The target is a HIT domain-containing protein: MECIFCNIIKGKQESFKVWENRDFILLLVPQPINPGHVILITKKHVDYVFDLKDPLYNEMFRMAKKVSLILKRITKAKRIGLAIEGFGVRHVHIHLVPVNKGNELNPLRAKKILEDKLQKMQTKFFQEFQRLK

The starting binder is a nanobody: EVQLVESGGGVVQPGGSLRLSCAASGFHIILHNMSWVRQAPGKGPEWVSSINRILGIKMYADSVKGRFTISRDNSKNTLYLQMNSLRPEDTALYYCAKDLDGDGEYERSSQGTLVTVSS

In silico complex, binder last:
């Protein structure tokens, strides 16, 4: 099977993209842990996050911080949770999840949201994340 | 105990439809990539469709694209395959799998459900 993140980057697979630059793409998750759950994906295909080399490794965490500041503001969440696991797709990505209480960073909380609401959120996030460089 | 129980197979005429179900127990399907695999008589297993746990992206083998739809209901812990416009070539034992990787290991851990498409 081909890598789904690579196919999204190549334009072969539709997604809920909200921002990208040369090295990264930011997607909304359609079955979020909490509303506003996004994933930050490296455009370079690397399986394991700790196999990334600098400067891409450092730039990824720098970018995750920048994304989290915008995400916290626009979702009004108390915090943004960060998780890296890598077994769902063997291509480096960081989960950034709006959270308001302990133990909310839990994949069992994920629920599908209606596509209309997801598209509206995508449009808003796309506009808000345009400030990200 | 991890179990996958398939149902919904049967005999159907070409052009017909069937909906397969895969009830999971012992784990939560929301945490895993889930797949449908089929095995025709005298042939090896063939990947049919998958749904990704992270993005819910649905993928299909070219032979079924446009005719089959994978879905899941996380509250019922159940995976589905809607099969439309069935052809004799779709005749196979259908089973579901969790975390099927791309290394070609199509180990069956369940009985599956038989689909026969014939006039």
């Amino acid at each position: 099977m081909e890598c789904i993140f690579c196919n999204i980057i190549k334009g072969k697979q539709e997604s809920f993209k909200v921002w990208e630059n040369r090295d990264f793409i930011l997607l909304l998750v359609p079955q979020p842990i909490n509303p506003g759950h996004v994933i930050l994906i490296t455009k370079k295909h690397v399986d394991y996050v700790f196999d990334l080399k600098d400067p891409l490794y450092n730039e990824m965490f720098r970018m995750a911080k920048k994304v989290s500041l915008i995400l916290k503001r626009i979702t009004k969440a108390k915090r943004i949770g960060l998780a890296i696991e890598g077994f769902g797709v063997r291509h480096v990505h960081i989960h950034l999840v709006p959270v308001n209480k302990g133990n909310e960073l839990n994949p069992l909380r994920a629920k599908k949201i209606l596509e209309d609401k997801l598209q509206k959120m995508q449009t808003k996030f796309f506009q808000e994340f345009q400030r990200l460089k | 105990e991890v179990q996958l129980v398939e149902s919904g197979g049967g005999v159907v005429q070409p052009g017909g439809s069937l909906r397969l179900s895969c009830a999971a127990s012992g784990f939560h399907i929301i945490l895993h990539n889930m797949s449908w695999v089929r095995q025709a008589p005298g042939k090896g297993p063939e990947w049919v469709s998958s749904i990704n746990r992270i993005l819910g992206i649905k993928m299909y083998a070219d032979s079924v694209k446009g005719r089959f739809t994978i879905s899941r209901d996380n509250s019922k812990n159940t995976l589905y395959l809607q099969m439309n416009s069935l052809r004799p070539e779709d005749t196979a034992l259908y089973y579901c799998a969790k975390d099927l990787d791309g290394d070609g290991e199509y180990e069956r851990s369940s009985q599956g459900t038989l689909v026969t498409v014939s006039s």

Every structure and outcome here comes from a prediction, not an experiment. Residues are numbered sequentially along each chain, not by an antibody scheme.

The site is mostly loops, flanked by helices and strands. Binder Leu55 and Ile57 cover a hydrophobic patch around target Ile4, Phe5 and Val29. Binder Asn33 and Asn52 hydrogen-bond to the backbone of target Gly88, while binder Arg53 pairs with target Glu85. Binder His28, Ile30 and Leu31 rest along target Pro107, Leu108 and Ala110.

## Design 1

If the binder is given Leu31 to Gln and Glu105 to Lys, it is predicted to bind worse than the starting design, which stays. Gln31 keeps the leucine's contacts with target Pro107 and Leu108 and adds a hydrogen bond to the Leu108 backbone. Position 105 has no lasting contact either way. Binder Leu55 loses target Ile39, but hydrogen bonds appear elsewhere, so the contacts give no clear explanation.

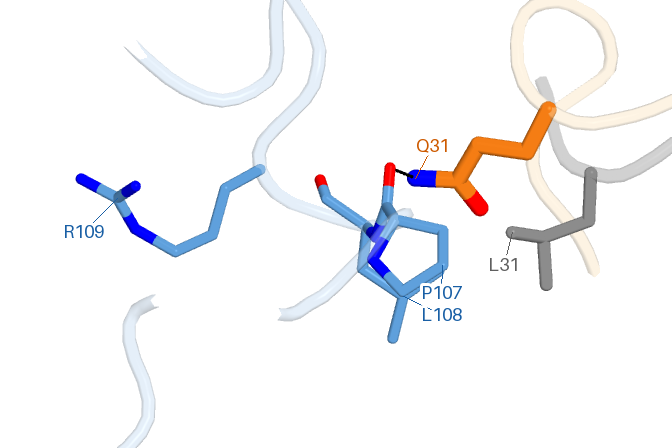
Leu31 to Gln beside target Pro107 and Leu108, with the old side chain gray, the new one orange and target residues blue. These views use one predicted model apiece and draw its polar contacts as dashes; the text goes by what most predictions agree on, which may be fewer bonds.

## Design 2

Leu31 to Ile, Asn33 to Gln, Leu55 to Tyr and Ile57 to Asp: predicted binding deteriorates sharply against the start, and the edits are dropped. The binder cannot be placed reliably, so we have only the old contacts to read. Ile57 lay against target Ile4, Ile8 and Gln13. A charge there, with a bulkier ring at 55, may suit the hydrophobic patch poorly.

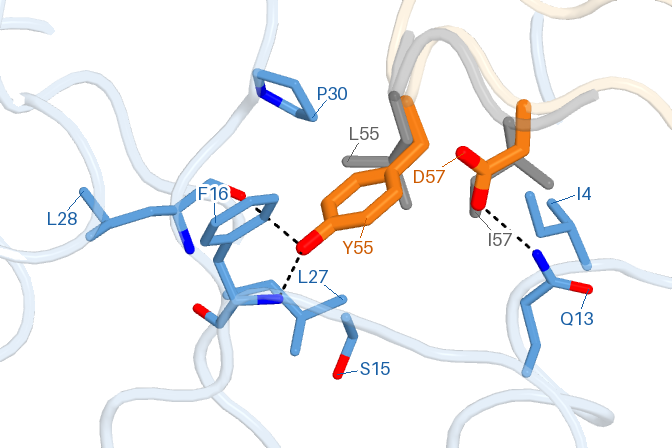
Leu55 to Tyr and Ile57 to Asp, with target Ile4, Gln13, Leu27 and Pro30.

## Design 3

With Arg53 to Lys, Ile54 to Leu and Asp101 to Pro, affinity is expected to decrease, so the start remains the best design so far. Lys53 preserves the salt bridge to target Glu85. Leu54, however, trades target Gly88, Val89, His93 and His95 for Pro107, suggesting that side-chain branching matters here. Pro101 also gives up a glancing contact with target Arg90.

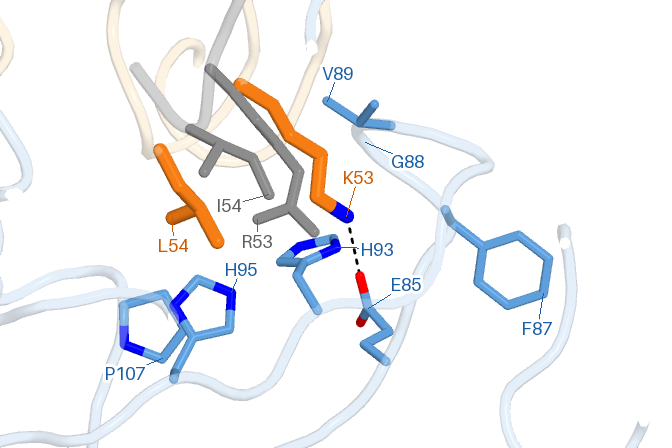
Ile54 to Leu and Arg53 to Lys, with target Glu85, Gly88, His93 and Pro107.

## Design 4

The variant with Gly56 to Leu and Asp103 to Ser has a tighter predicted grip than the start and becomes the best design so far. Neither position engaged the target steadily before. Now Leu56 lies against target Pro30, Gln31 and Lys112, and Ser103 meets target Arg90. Binder Leu55 gains target Leu27, although binder Arg72 loses its hydrogen bond to target Gln31. The added packing probably outweighs that loss, and either edit could contribute.

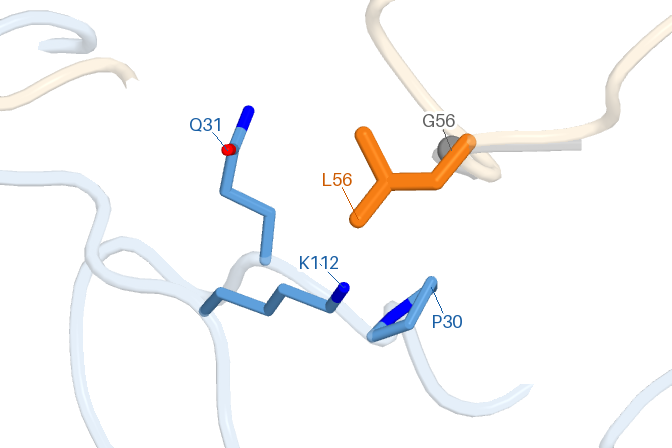
Gly56 to Leu, with target Pro30, Gln31 and Lys112.

## Design 5

Under Leu55 to Phe and Asp101 to Glu, modelled binding is far worse than for design 4, which stays. No dependable arrangement of the complex emerges. In design 4, Leu55 sits against target Phe5 and Leu27, while Asp101 touches target Phe87 and forms a salt bridge with Arg90. Both edits keep the general chemistry but add size, which these positions may not accommodate.

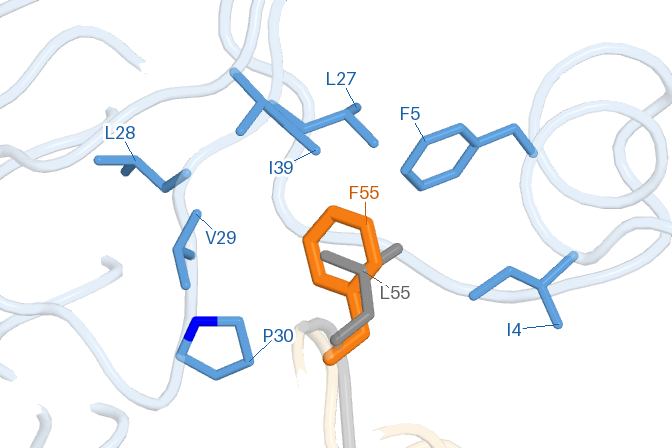
Leu55 to Phe, with target Phe5, Leu27, Val29 and Ile39.

## Design 6

Given Ile30 to Ser, Met59 to Gln and Leu100 to Asp, the binder is predicted to bind better than design 4, and all three edits carry forward. Ser30 exchanges packing against target Gln31 and Ala110 for a backbone hydrogen bond with Gln31. Where Met59 only grazed the target's N-terminus, Gln59 hydrogen-bonds to the Glu2 backbone and rests on Ile4. Asp100 just reaches target Phe87. The new hydrogen bonds plausibly repay some lost packing, including that against target Pro107 and Leu108.

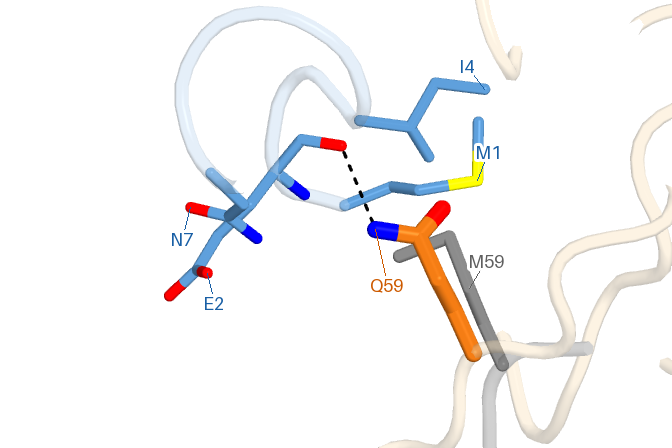
Met59 to Gln, with target Met1, Glu2 and Ile4.

## Design 7

His28 to Asn, His32 to Tyr, Arg53 to Tyr and Tyr106 to Leu: computed binding improves over design 6, making this the best design so far. Position 53 surrenders its salt bridge to target Glu85, and the tyrosine instead lies on target Gly88 and makes a backbone hydrogen bond with target Gln31. Glycine leaves room for a ring to approach the main chain, which may help. Binder Leu55 also picks up target Val29. The other three positions make no steady contact but could shape the binder's loops.

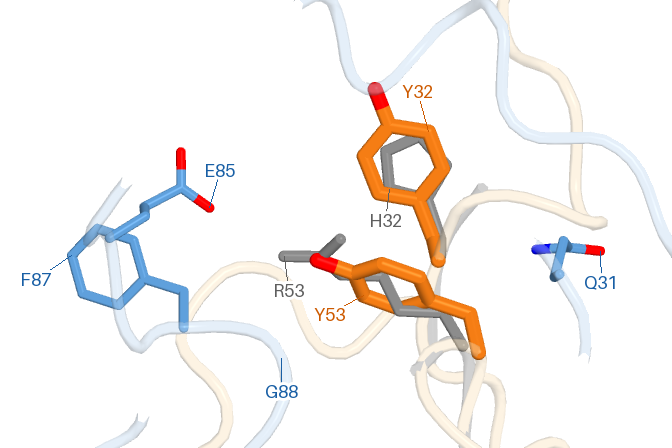
Arg53 to Tyr and His32 to Tyr, with target Gln31, Glu85 and Gly88.

## Design 8

With Leu56 to Val and Gly102 to Tyr, predicted affinity falls far below that of design 7, and neither edit is kept. The shorter Val56 touches target Pro30 and Gln31 but no longer reaches Lys112. Tyr102 finds target Asp47 and Arg90, yet the glycine's main-chain hydrogen bond with target Phe87 disappears, as does binder Asp101's hold on Phe87 and Arg90. The new side chain seems to disturb a close fit between two loops.

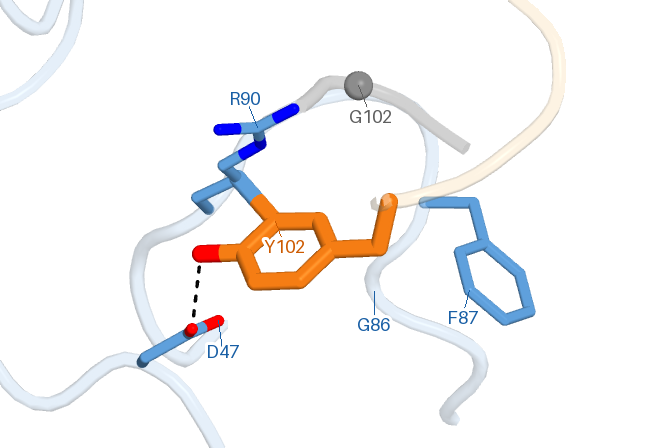
Gly102 to Tyr near target Asp47, Phe87 and Arg90, with the old binder laid onto the new pose.

## Design 9

The variant carrying Leu31 to Glu, Leu56 to Gly, Gln59 to Met and Asp101 to Glu has a far looser predicted grip than design 7 and is set aside. Its position on the target is uncertain. It removes the side chain that met target Pro30 and Lys112, loses the amide that bonded to target Glu2, and puts a charge where leucine touched target Leu108. Any of these could hurt.

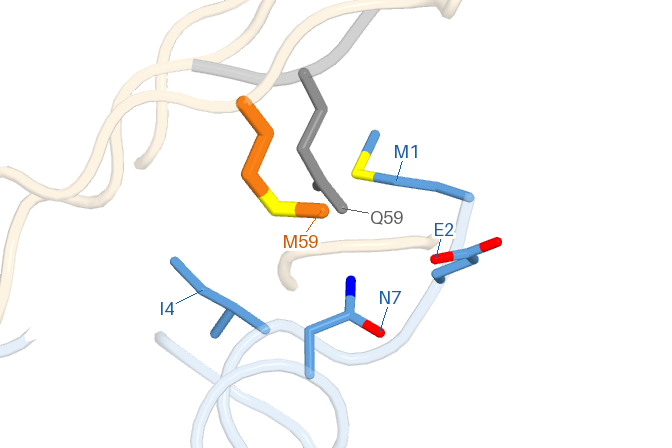
Gln59 to Met, with target Met1, Glu2, Ile4 and Asn7.

## Design 10

Under Ser30 to Asp, Asn33 to Asp, Leu55 to Gln and Asp101 to Phe, computed binding is far worse, so design 7 stays. Again there is no trustworthy complex to inspect. Glutamine would bring a polar group among target Ile4, Phe5, Leu27 and Val29, and Asp33 lacks the amide donor that probably served the backbone of target Gly88.

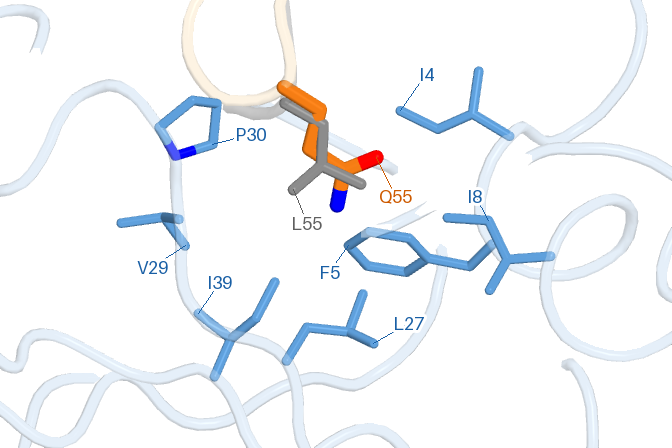
Leu55 to Gln among target Ile4, Phe5, Leu27 and Val29, with the variant laid onto the earlier design's pose.

## Design 11

If the binder receives Ser30 to Asp, Tyr53 to Gly, Leu56 to Tyr and Ser103 to Ile, it is expected to bind far worse, and design 7 is retained. The prediction does not settle on a binding mode. Stripping the ring from target Gly88 and adding bulk beside target Pro30 are both plausible costs, but I cannot separate them from the other edits.

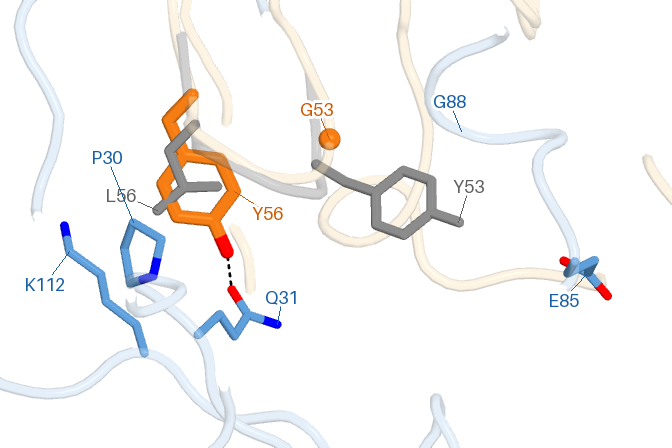
Leu56 to Tyr and Tyr53 to Gly, with target Pro30, Gln31, Gly88 and Lys112.

## Design 12

Ser30 to Ile and Asp100 to Asn: modelled binding deteriorates relative to design 7, so both are dropped. Ile30 replaces the backbone hydrogen bond to target Gln31 with faint contacts on that residue and target Pro107, Leu108 and Ala110. Asn100 brushes target Phe87 much as aspartate did. The lost hydrogen bond looks the likelier cause, and a new salt bridge from binder Asp101 to target Arg90 does not rescue the design.

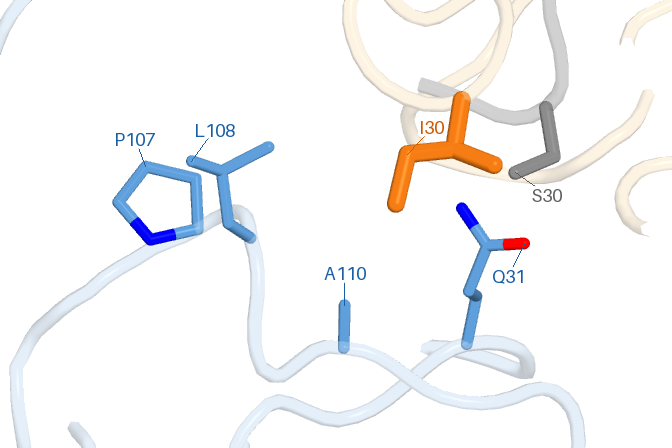
Ser30 to Ile, with target Gln31, Pro107, Leu108 and Ala110.

## Design 13

With Ser50 to Val and Gly102 to Asp, affinity is predicted to decrease, leaving design 7 in place. Val50 makes fuller contact with target Met1. Asp102 gains a salt bridge to target Arg90 but sits near the like charge of target Asp47. As with tyrosine here, the main-chain bond to target Phe87 goes, along with binder Asp101's packing against it, which may be the shared problem.

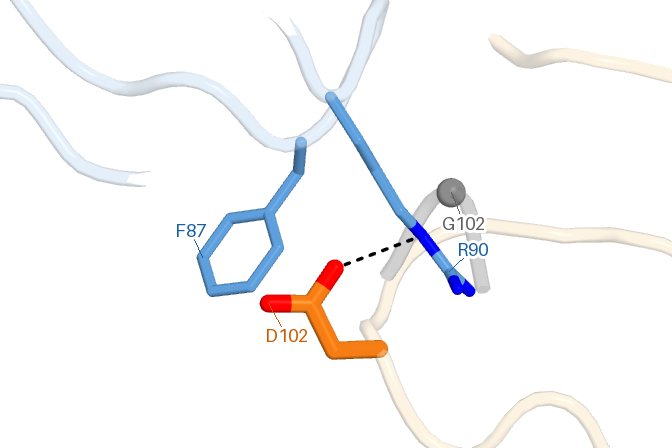
Gly102 to Asp near target Phe87 and Arg90, with the old binder laid onto the new pose.

## Design 14

The variant with Ser30 to Ile, Leu56 to Gly, Gln59 to Met and Asp100 to Pro has a much looser computed grip than design 7 and is discarded. Ile30 and Met59 find nonpolar partners, but the hydrogen bonds from binder positions 30 and 53 to target Gln31, and from 59 to target Glu2, vanish. Gly56 has no steady contact, and binder Leu55 loses target Ile4 and Leu27. Renewed packing around target Pro107 and Leu108 apparently cannot compensate.

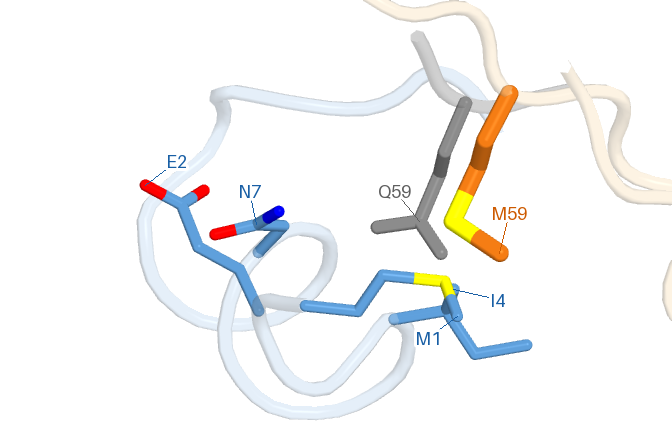
Gln59 to Met, shown with target Met1, Glu2 and Ile4.

## Design 15

Under Ser30 to Ile, Tyr53 to Arg, Asp101 to Glu and Gly102 to Asp, predicted binding is far worse than for design 7, and none is kept. Arg53 restores the salt bridge to target Glu85, and Glu101 keeps the aspartate's contacts. However, positions 30 and 53 lose their backbone hydrogen bonds with target Gln31, Asp102 loses the one with target Phe87, and binder Leu55 leaves target Leu27 and Val29. Together these losses probably explain the drop.

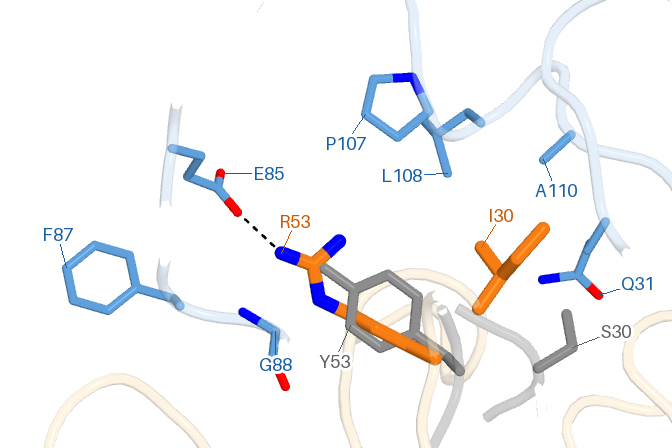
Tyr53 to Arg and Ser30 to Ile, with target Gln31, Glu85, Gly88 and Ala110.

## What this target wants

Design 7 is the best overall, with a confidently modelled interface and far better predicted binding than the start. Its sequence is: EVQLVESGGGVVQPGGSLRLSCAASGFNISLYNMSWVRQAPGKGPEWVSSINYILLIKQYADSVKGRFTISRDNSKNTLYLQMNSLRPEDTALYYCAKDDDGSGELERSSQGTLVTVSS

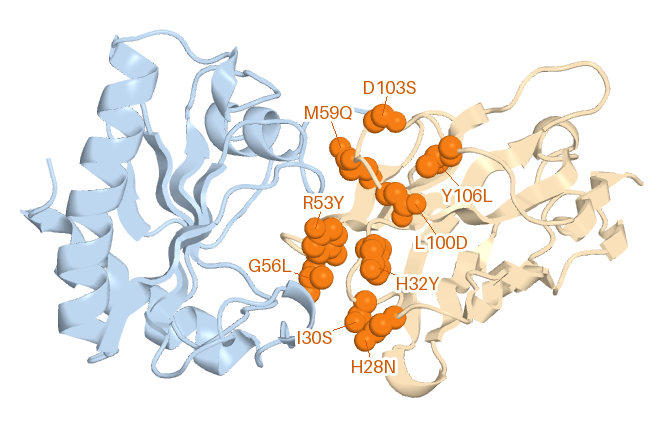
The final complex, with the target pale blue, the binder pale orange and side chains that differ from the start as orange spheres.

The predictions favor an aliphatic core on the binder: Ile54 against target Gly88 and Val89, Leu55 among target Ile4, Phe5, Leu27 and Val29, Leu56 reaching target Pro30 and Lys112, and Ile57 on target Ile4 and Gln13. Binder Leu31 and Trp47 add nonpolar contacts with target Leu108 and Met1, respectively.

Around that core, they favor hydrogen bonds involving backbone. The amides of binder Asn33 and Asn52 hold target Gly88, and that of Gln59 holds target Glu2. A small Ser30 and an aromatic Tyr53 engage target Gln31, while Asp101 and Gly102 fit against the target loop bearing Phe87 and Arg90.

They disfavor aromatic or polar replacements for binder Leu55, shrinking or enlarging Leu56, isoleucine or aspartate at 30, and the side chains tried at 102. Salt bridges gained while backbone hydrogen bonds were lost never improved a design. Since every design changed several residues at once, these preferences remain inferences, strongest where the same loss recurs.